# Reading an antibody interface on the caspase-8 death effector domain

Target, a death effector domain (DED) of human caspase-8: AYRVMLYQISEEVSRSELRSFKFLLQEEISKCKLDDDMNLLDIFIEMEKRVILGEGKLDILKRVCAQINKSLLKIIND

Starting antibody Fv: VH: QVQLVQSGAEVKKPGSSVKVSCKASGYTFTSYYMNWVRQAPGQGLEYLGIINPKTGMANYNEKFKGRVTITADKSTSTAYMELSSLRSEDTAVYYCARSYGSGLLFPDPLDVWGQGTMVTVSS VL: DVVMTQSPLSLPVTLGQPASISCRSSQSLYDEDLGNSLYWFQQRPGQSPRRLIYQASNRTSGVPDRFSGSGSGTDFTLKISRVEAEDVGVYYCMQGFVLGPTFGQGTKLEIK

Backbone model:
């Protein structure tokens, strides 16, 4: 359920929305890791490494999704 | 005293570029994000984009993607906005304005504004 | 893309009388952590915008207490309890809920 949810979000995010994700997370993940080739699943791994994302820890992910596109937030809340 | 001082008025031809500066003083430049907003004559406010001077990362209004570049120079406490491929509809006053926040939360957006820079695009 | 709609667009007011400006957003601006991410700005003739209200109801430092903001969700109001000559200008609401803030069209306040 948790992993399926993360995958679903990664499938719904456009290129411009991915750039917005990176912008919003710049205080949490270093700029060089957020640049160039990092896709959203890679970002989720970095968030998990930093313990700002996990099963039962969705507050930051919810905030980011809400600021980008509320339909992404629906994936989390469902 | 917190202050944002912008560069002077510019007159440009269509197809050229303009770069507006915004020099910050009276606060720690890297503790605030810098925004750019424009206002065509007799019109309302239009958001262009934002930069975190600490990281150099910027985000842009999609309407202007590809034409706007926002940068910051920490050593001079100065932010820049460059608009390329100018058109007559880009004639506007361009403002910088700071926002306090941390990327995820902006509780105190656009609290201090620069004086504005008039950019006139005419053939 | 959150659309902000102001009314009225033109507001003639007699000196000393109250004024009220409405702002409606195309989606809720309520955030569990920040509250209502709605902001009011004043632009006097020939000047830069100045923030009056943040998070729907909080006055920015130095803003007179005759200015007040209220509302939640999608419907917000800026009130001036007693209009003074220096209040002439254009008032804008702005949403700060989604990345890439958007402004209302503006309300021009004039003394009559």
């Amino acid at each position: 359920a948790y992993r399926v949810m993360l995958y679903q979000i990664s499938e719904e995010v456009s290129r411009s929305e991915l750039r917005s994700f990176k912008f919003l997370l710049q205080e949490e993940i270093s700029k060089c890791k957020l640049d160039d080739d990092m896709n959203l699943l890679d970002i989720f791994i970095e968030m998990e490494k930093r313990v700002i994302l996990g099963e039962g820890k969705l507050d930051i992910l919810k905030r980011v999704c809400a600021q980008i596109n509320k339909s992404l937030l629906k994936i989390i809340n469902d | 005293q917190v202050q944002l001082v912008q560069s002077g008025a510019e007159v440009k031809k269509p197809g050229s570029s303009v770069k507006v500066s915004c020099k910050a003083s009276g606060y720690t430049f890297t503790s605030y994000y810098m925004n750019w907003v424009r206002q065509a004559p007799g019109q309302g406010l239009e958001y262009l984009g934002i930069i975190n001077p600490k990281t150099g990362m910027a985000n842009y209004n999609e309407k202007f993607k590809g034409r706007v570049t926002i940068t910051a120079d920490k050593s001079t406490s100065t932010a820049y906005m460059e608009l390329s491929s100018l058109r007559s509809e880009d004639t506007a006053v361009y403002y910088c304005a700071r926002s306090y926040g941390s990327g995820l939360l902006f509780p105190d957006p656009l609290d201090v504004w620069g004086q504005g820079t008039m950019v006139t695009v005419s053939s | 893309d959150v659309v902000m709609t102001q009314s009225p667009l033109s507001l003639p007011v007699t000196l000393g009388q109250p004024a009220s400006i409405s702002c409606r957003s195309s989606q809720s601006l309520y955030d569990e952590d920040l509250g209502n991410s709605l902001y009011w700005f004043q632009q006097r003739p020939g000047q830069s915008p100045r923030r009056l209200i943040y998070q729907a109801s909080n006055r920015t430092s130095g803003v007179p207490d005759r200015f007040s903001g209220s509302g939640s969700g999608t419907d917000f109001t800026l009130k001036i309890s007693r209009v003074e000559a220096e209040d002439v200008g254009v008032y804008y609401c702005m949403q700060g809920f989604v990345l890439g803030p958007t402004f209302g069209q503006g309300t021009k306040l004039e003394i009559k």

Numbering runs sequentially along each chain, not by an antibody scheme. Binder residues are marked VH or VL, and unmarked residues belong to the target. All structures and binding effects here are computed, and none is measured.

The site is helical, with hydrophobic F23 and L24 bordered by polar side chains. In the starting design, VH Y33 and CDR-H2 surround F23 and hydrogen-bond to Q26 and E27. CDR-H3 and CDR-L3 both reach L24 and Q67, while VL D31 and VL D33 in CDR-L1 form salt bridges with R63.

## CDR-H3 and CDR-L3 around L24 and Q67

Design 1 combines VH L104→I and VL L99→I, and the calculation ranks it level with the start, which is the running best. Isoleucine keeps leucine's size but branches nearer the backbone. VH I104 trades E28 for I60 and R63, and VL I99 trades S20 for I68. Both still touch L24 and keep their backbone hydrogen bonds with Q67, which may explain the tie.

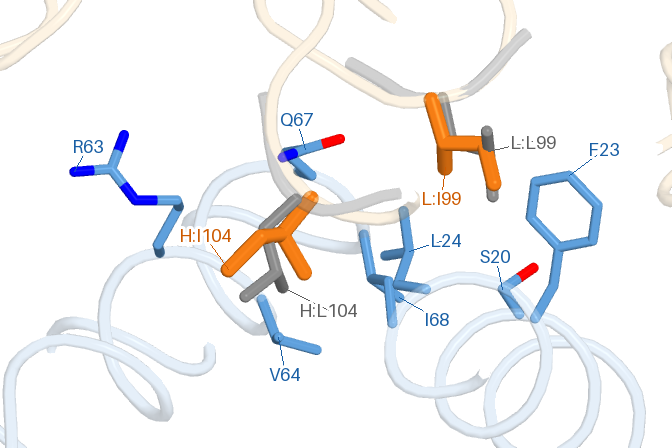
VH L104→I and VL L99→I near target F23, L24 and Q67, with old side chains gray, new ones orange and target residues blue. Only one of the repeated predictions is pictured each time, with dashes for its possible hydrogen bonds; the discussion ignores those that don't recur across predictions.

Design 2 pairs VH A58→T with VH L104→I and is neither favored nor disfavored. VH position 58 only grazes F23 with either side chain. VH I104 leaves E28 for R63 and V64. Elsewhere, VH N59 gains a hydrogen bond to S20 while VH T55 loses its bond to K31, so gains and losses may cancel.

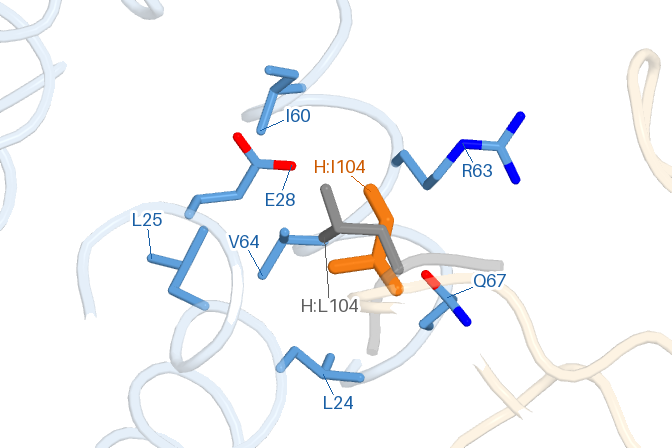
VH L104→I among target L24, E28, R63, V64 and Q67.

With VL V98→I and VL L99→I, design 3 ranks about the same as the start. The larger VL I98 reaches F23 and L24 and makes a backbone hydrogen bond to Q67, while VL I99 gives up its own. The loop seems to redistribute its hold on the same patch.

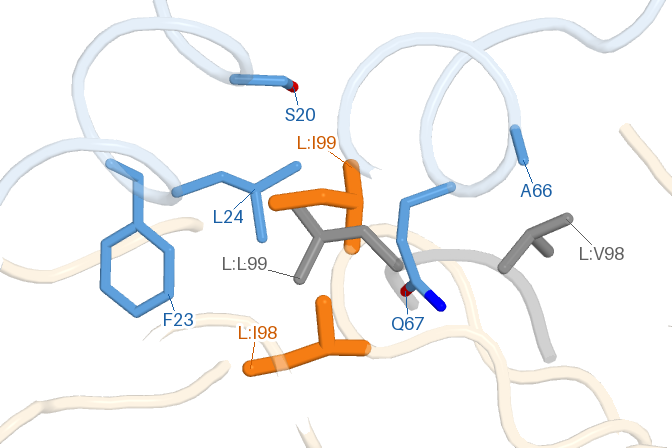
VL V98→I and VL L99→I beside target S20, F23, L24 and Q67.

Design 4 carries VH A58→T, VH L104→I and VH L105→E, and the calculation shows no preference. A glutamate might be expected to pair with R63, which VH L105 touches, but VH E105 finds no lasting partner. VH I104 moves its backbone hydrogen bond to R63, and the salt bridge from VL D31 disappears. Placing opposite charges near each other does not guarantee that they pair.

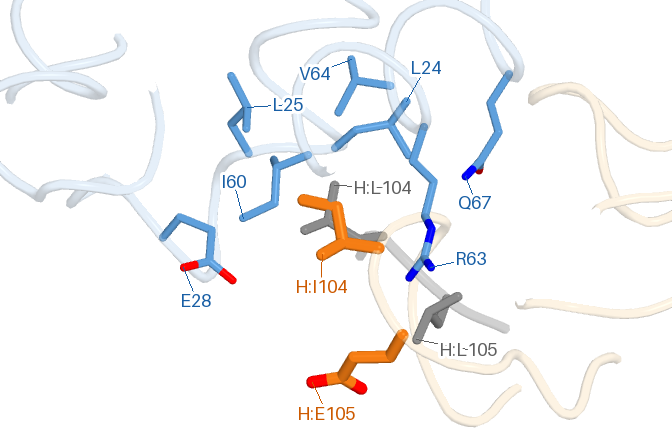
VH L104→I and VH L105→E with target L25, R63, V64 and Q67.

In design 5, VH G103→S, VH L104→I and VL T60→D leave the ranking essentially unchanged. VH S103 rests against L24 and hydrogen-bonds to its backbone, while VH I104 leaves L24 and E28 for R63. VL D60 makes no stable contact with the target. Loss of the VL D31 salt bridge may offset the new bond.

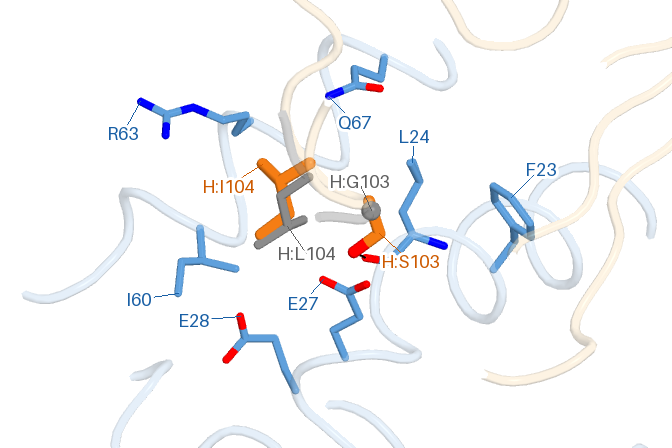
VH G103→S and VH L104→I near target L24, E28, R63 and Q67.

Design 6 makes the single mutation VL F97→P, which the calculation disfavors. Proline touches Q67, whereas phenylalanine only skims A66 and Q67. Across the interface, however, the hydrogen bonds from VH Y33 to E27 and VH N52 to Q26 are lost. Proline restricts the backbone and lacks an amide hydrogen, so it may alter CDR-L3 and the way the Fv sits.

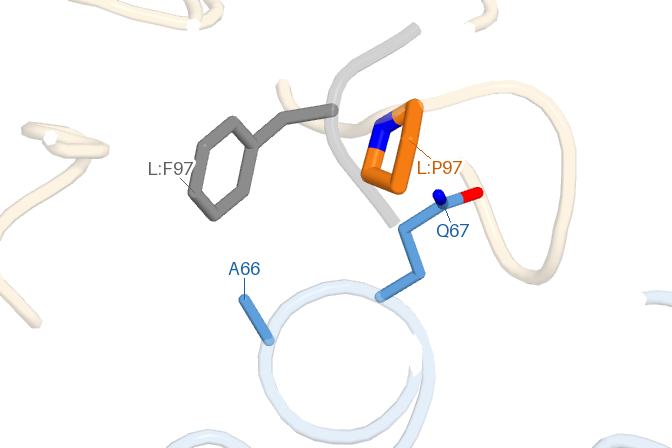
VL F97→P next to target A66 and Q67.

VH L105→K and VL L99→I make up design 7, which ties with the start. VH K105 gives up contact with R63, a like charge, and forms a backbone hydrogen bond to Q67. VL I99 leaves F23 and L24, and its backbone bond moves from Q67 to I68. The binder settles into a shifted position with no predicted advantage.

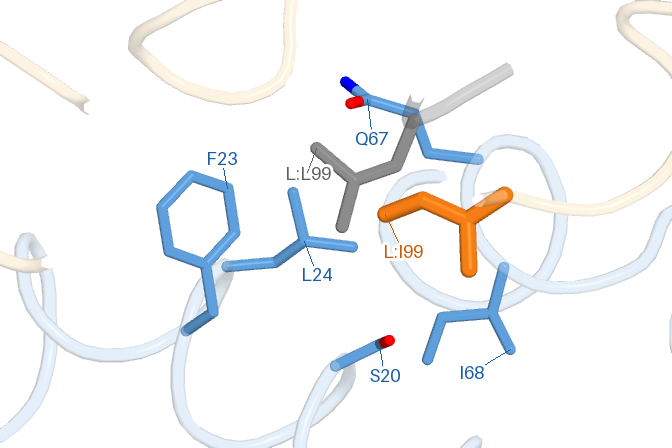
VL L99→I with target S20, F23, L24, Q67 and I68.

## CDR-H2 and the CDR3 loops

Design 8 introduces VH N52→Y, VH T55→Y and VH G56→V, and is no more favored than the start. Both tyrosines lie against Q26 and E27, but neither keeps the hydrogen bond to Q26 made by the smaller polar residue it replaces. VH V56 hardly reaches K31, and VH M57 loses F23. The added aromatic surface seems only to make up for what is lost, and the start remains the running best.

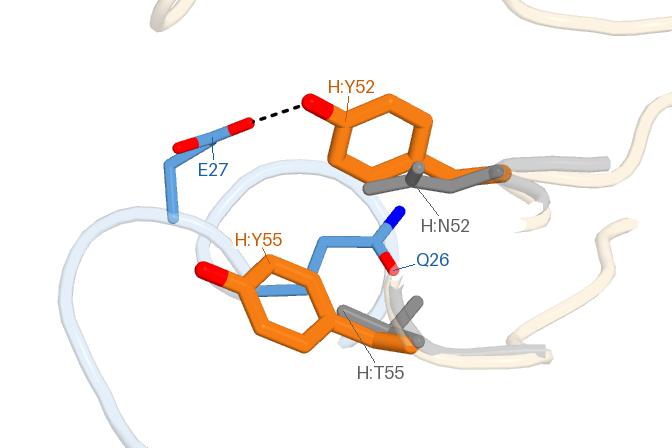
VH N52→Y and VH T55→Y beside target Q26 and E27.

Design 9 joins VH A58→T, VH L104→I and VL L99→I, and is favored by the calculation. VH T58 now hydrogen-bonds to R19. VH I104 exchanges E28 for R63, VL I99 reaches I68, and both retain L24 and their backbone bonds with Q67. Each mutation has already appeared in a tied design, so the gain cannot be assigned to any one of them. All three are carried forward in the new running best.

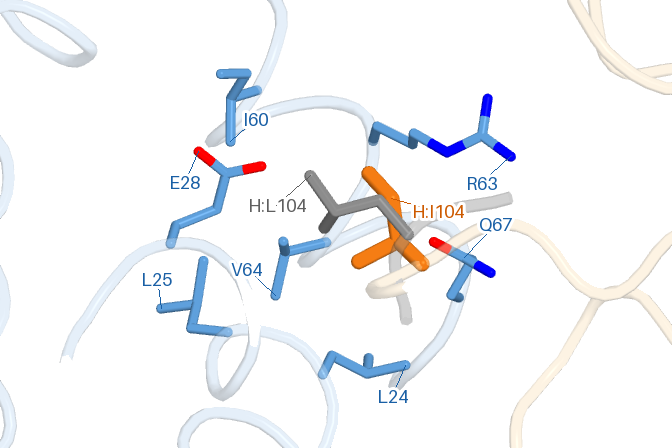
VH L104→I near target L24, E28, R63 and Q67.

Design 10 adds VH G101→S and VL V98→I, a pair the calculation favors over design 9. The contacts do not explain why: VH position 101 has no stable target partner before or after, and VL position 98 touches Q67 either way. Serine might reduce loop flexibility and isoleucine might fill space better, but neither is tested alone. This design becomes the running best.

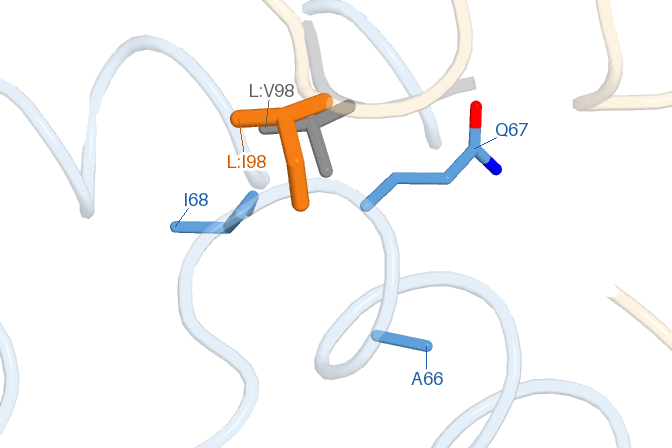
VL V98→I alongside target A66, Q67 and I68.

Design 11 combines VH G103→S with the reversal VL I98→V and is disfavored relative to design 10. VH S103 hydrogen-bonds to E28, where glycine has no lasting contact, but VH I104 loses its backbone bond to Q67. VL V98 still touches Q67. The cost could lie in a rearranged CDR-H3, the smaller valine or both, and neither mutation is kept.

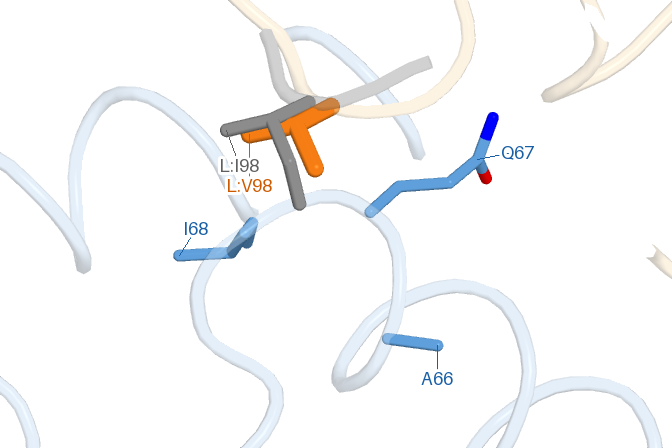
VL I98→V alongside target A66, Q67 and I68.

## The polar border at Q67, E27 and R63

In design 12, VL F97→H alone is favored over design 10. Phenylalanine in that background touches A66 and Q67, while histidine touches only Q67. A smaller, polar ring may suit the glutamine, though no hydrogen bond appears between them. The effect could also be indirect, since VH Y33 and VH S101 gain contact with E27 and VH I104 with I60, even as VH N59 loses its bond to S20. The histidine joins the running best.

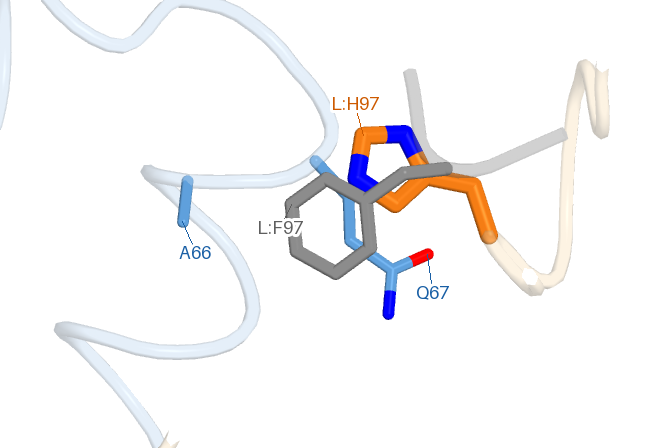
VL F97→H next to target A66 and Q67.

Design 13 changes the same position, VL H97→L, and the calculation rates it about equal to design 12. Leucine only brushes A66, Q67 and K70. VH N52 and VH K54 lose their polar links to E27, while VH N59 regains its bond to S20. The tie argues against a specific need for histidine's polarity, and suggests that a side chain smaller than phenylalanine, without proline's constraint, may be enough. The running best keeps VL H97.

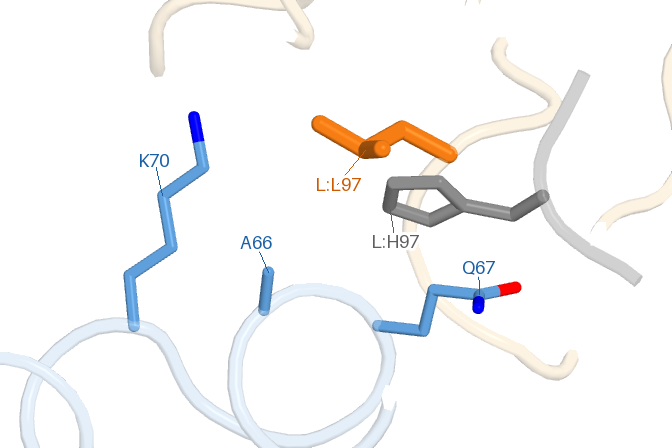
VL H97→L near target A66, Q67 and K70.

Design 14, with VH Y33→H and VL D31→Q, is disfavored against the running best. VH H33 keeps F23 but no longer reaches E27, which also loses its hydrogen bond from VH N52 and its contact with VH S101. Neutral VL Q31 cannot form the salt bridge with R63 and only grazes Q67. Either mutation could be responsible, although designs 4 and 5 lose that salt bridge without a net penalty.

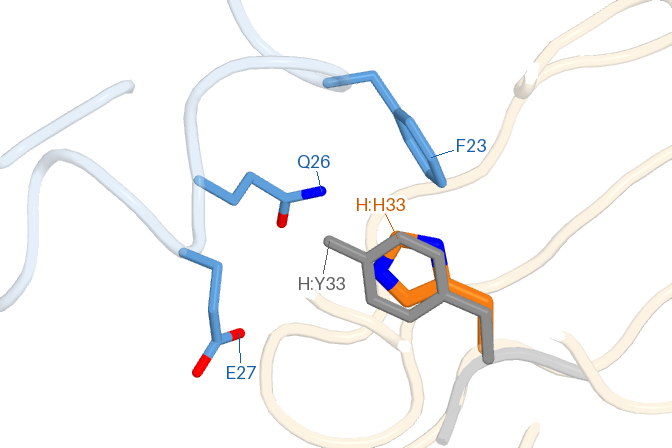
VH Y33→H with target F23, Q26 and E27.

## The whole interface

Design 12 is the best overall, carrying VH A58→T, VH G101→S, VH L104→I, VL F97→H, VL V98→I and VL L99→I. The calculation favors it over the start by a large margin, with moderate confidence in the predicted interface.

Its sequence: VH: QVQLVQSGAEVKKPGSSVKVSCKASGYTFTSYYMNWVRQAPGQGLEYLGIINPKTGMTNYNEKFKGRVTITADKSTSTAYMELSSLRSEDTAVYYCARSYSSGILFPDPLDVWGQGTMVTVSS VL: DVVMTQSPLSLPVTLGQPASISCRSSQSLYDEDLGNSLYWFQQRPGQSPRRLIYQASNRTSGVPDRFSGSGSGTDFTLKISRVEAEDVGVYYCMQGHIIGPTFGQGTKLEIK

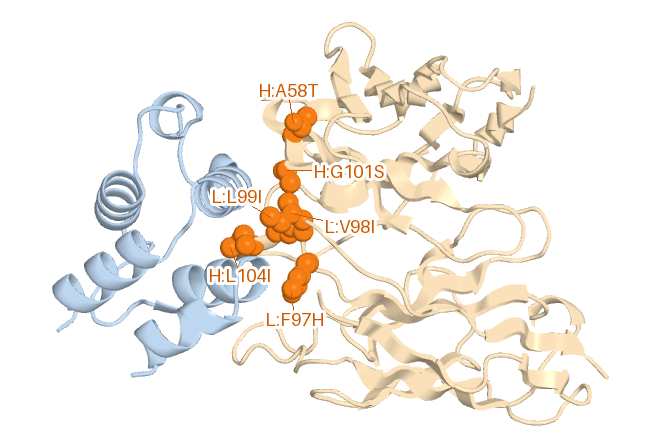
The final complex, with the target pale blue, the binder pale orange and side chains that differ from the start as orange spheres.

The predictions favor a binder that covers F23 and L24 with nonpolar surface. In the best design, VH Y33, VH I50 and VH M57 surround F23, while isoleucines at VH 104, VL 98 and VL 99 meet L24. These isoleucines are favored as parts of combinations, and none is shown to help alone.

Around that patch, the favored designs keep complementary polar groups: small hydrogen-bonding side chains at VH 52 and VH 55 for Q26, a positive charge at VH 54 for E27, and aspartates at VL 31 and VL 33 for R63. Backbone hydrogen bonds tie the CDR3 loops to Q67 or R63, and VL 97 accepts histidine or leucine.

The predictions argue against proline at VL 97, against replacing VH Y33 and VL D31 together with histidine and glutamine, and against pairing serine at VH 103 with a return to valine at VL 98. Extra bulk in CDR-H2 and a charge at VH 105 bring no predicted gain in the combinations tried.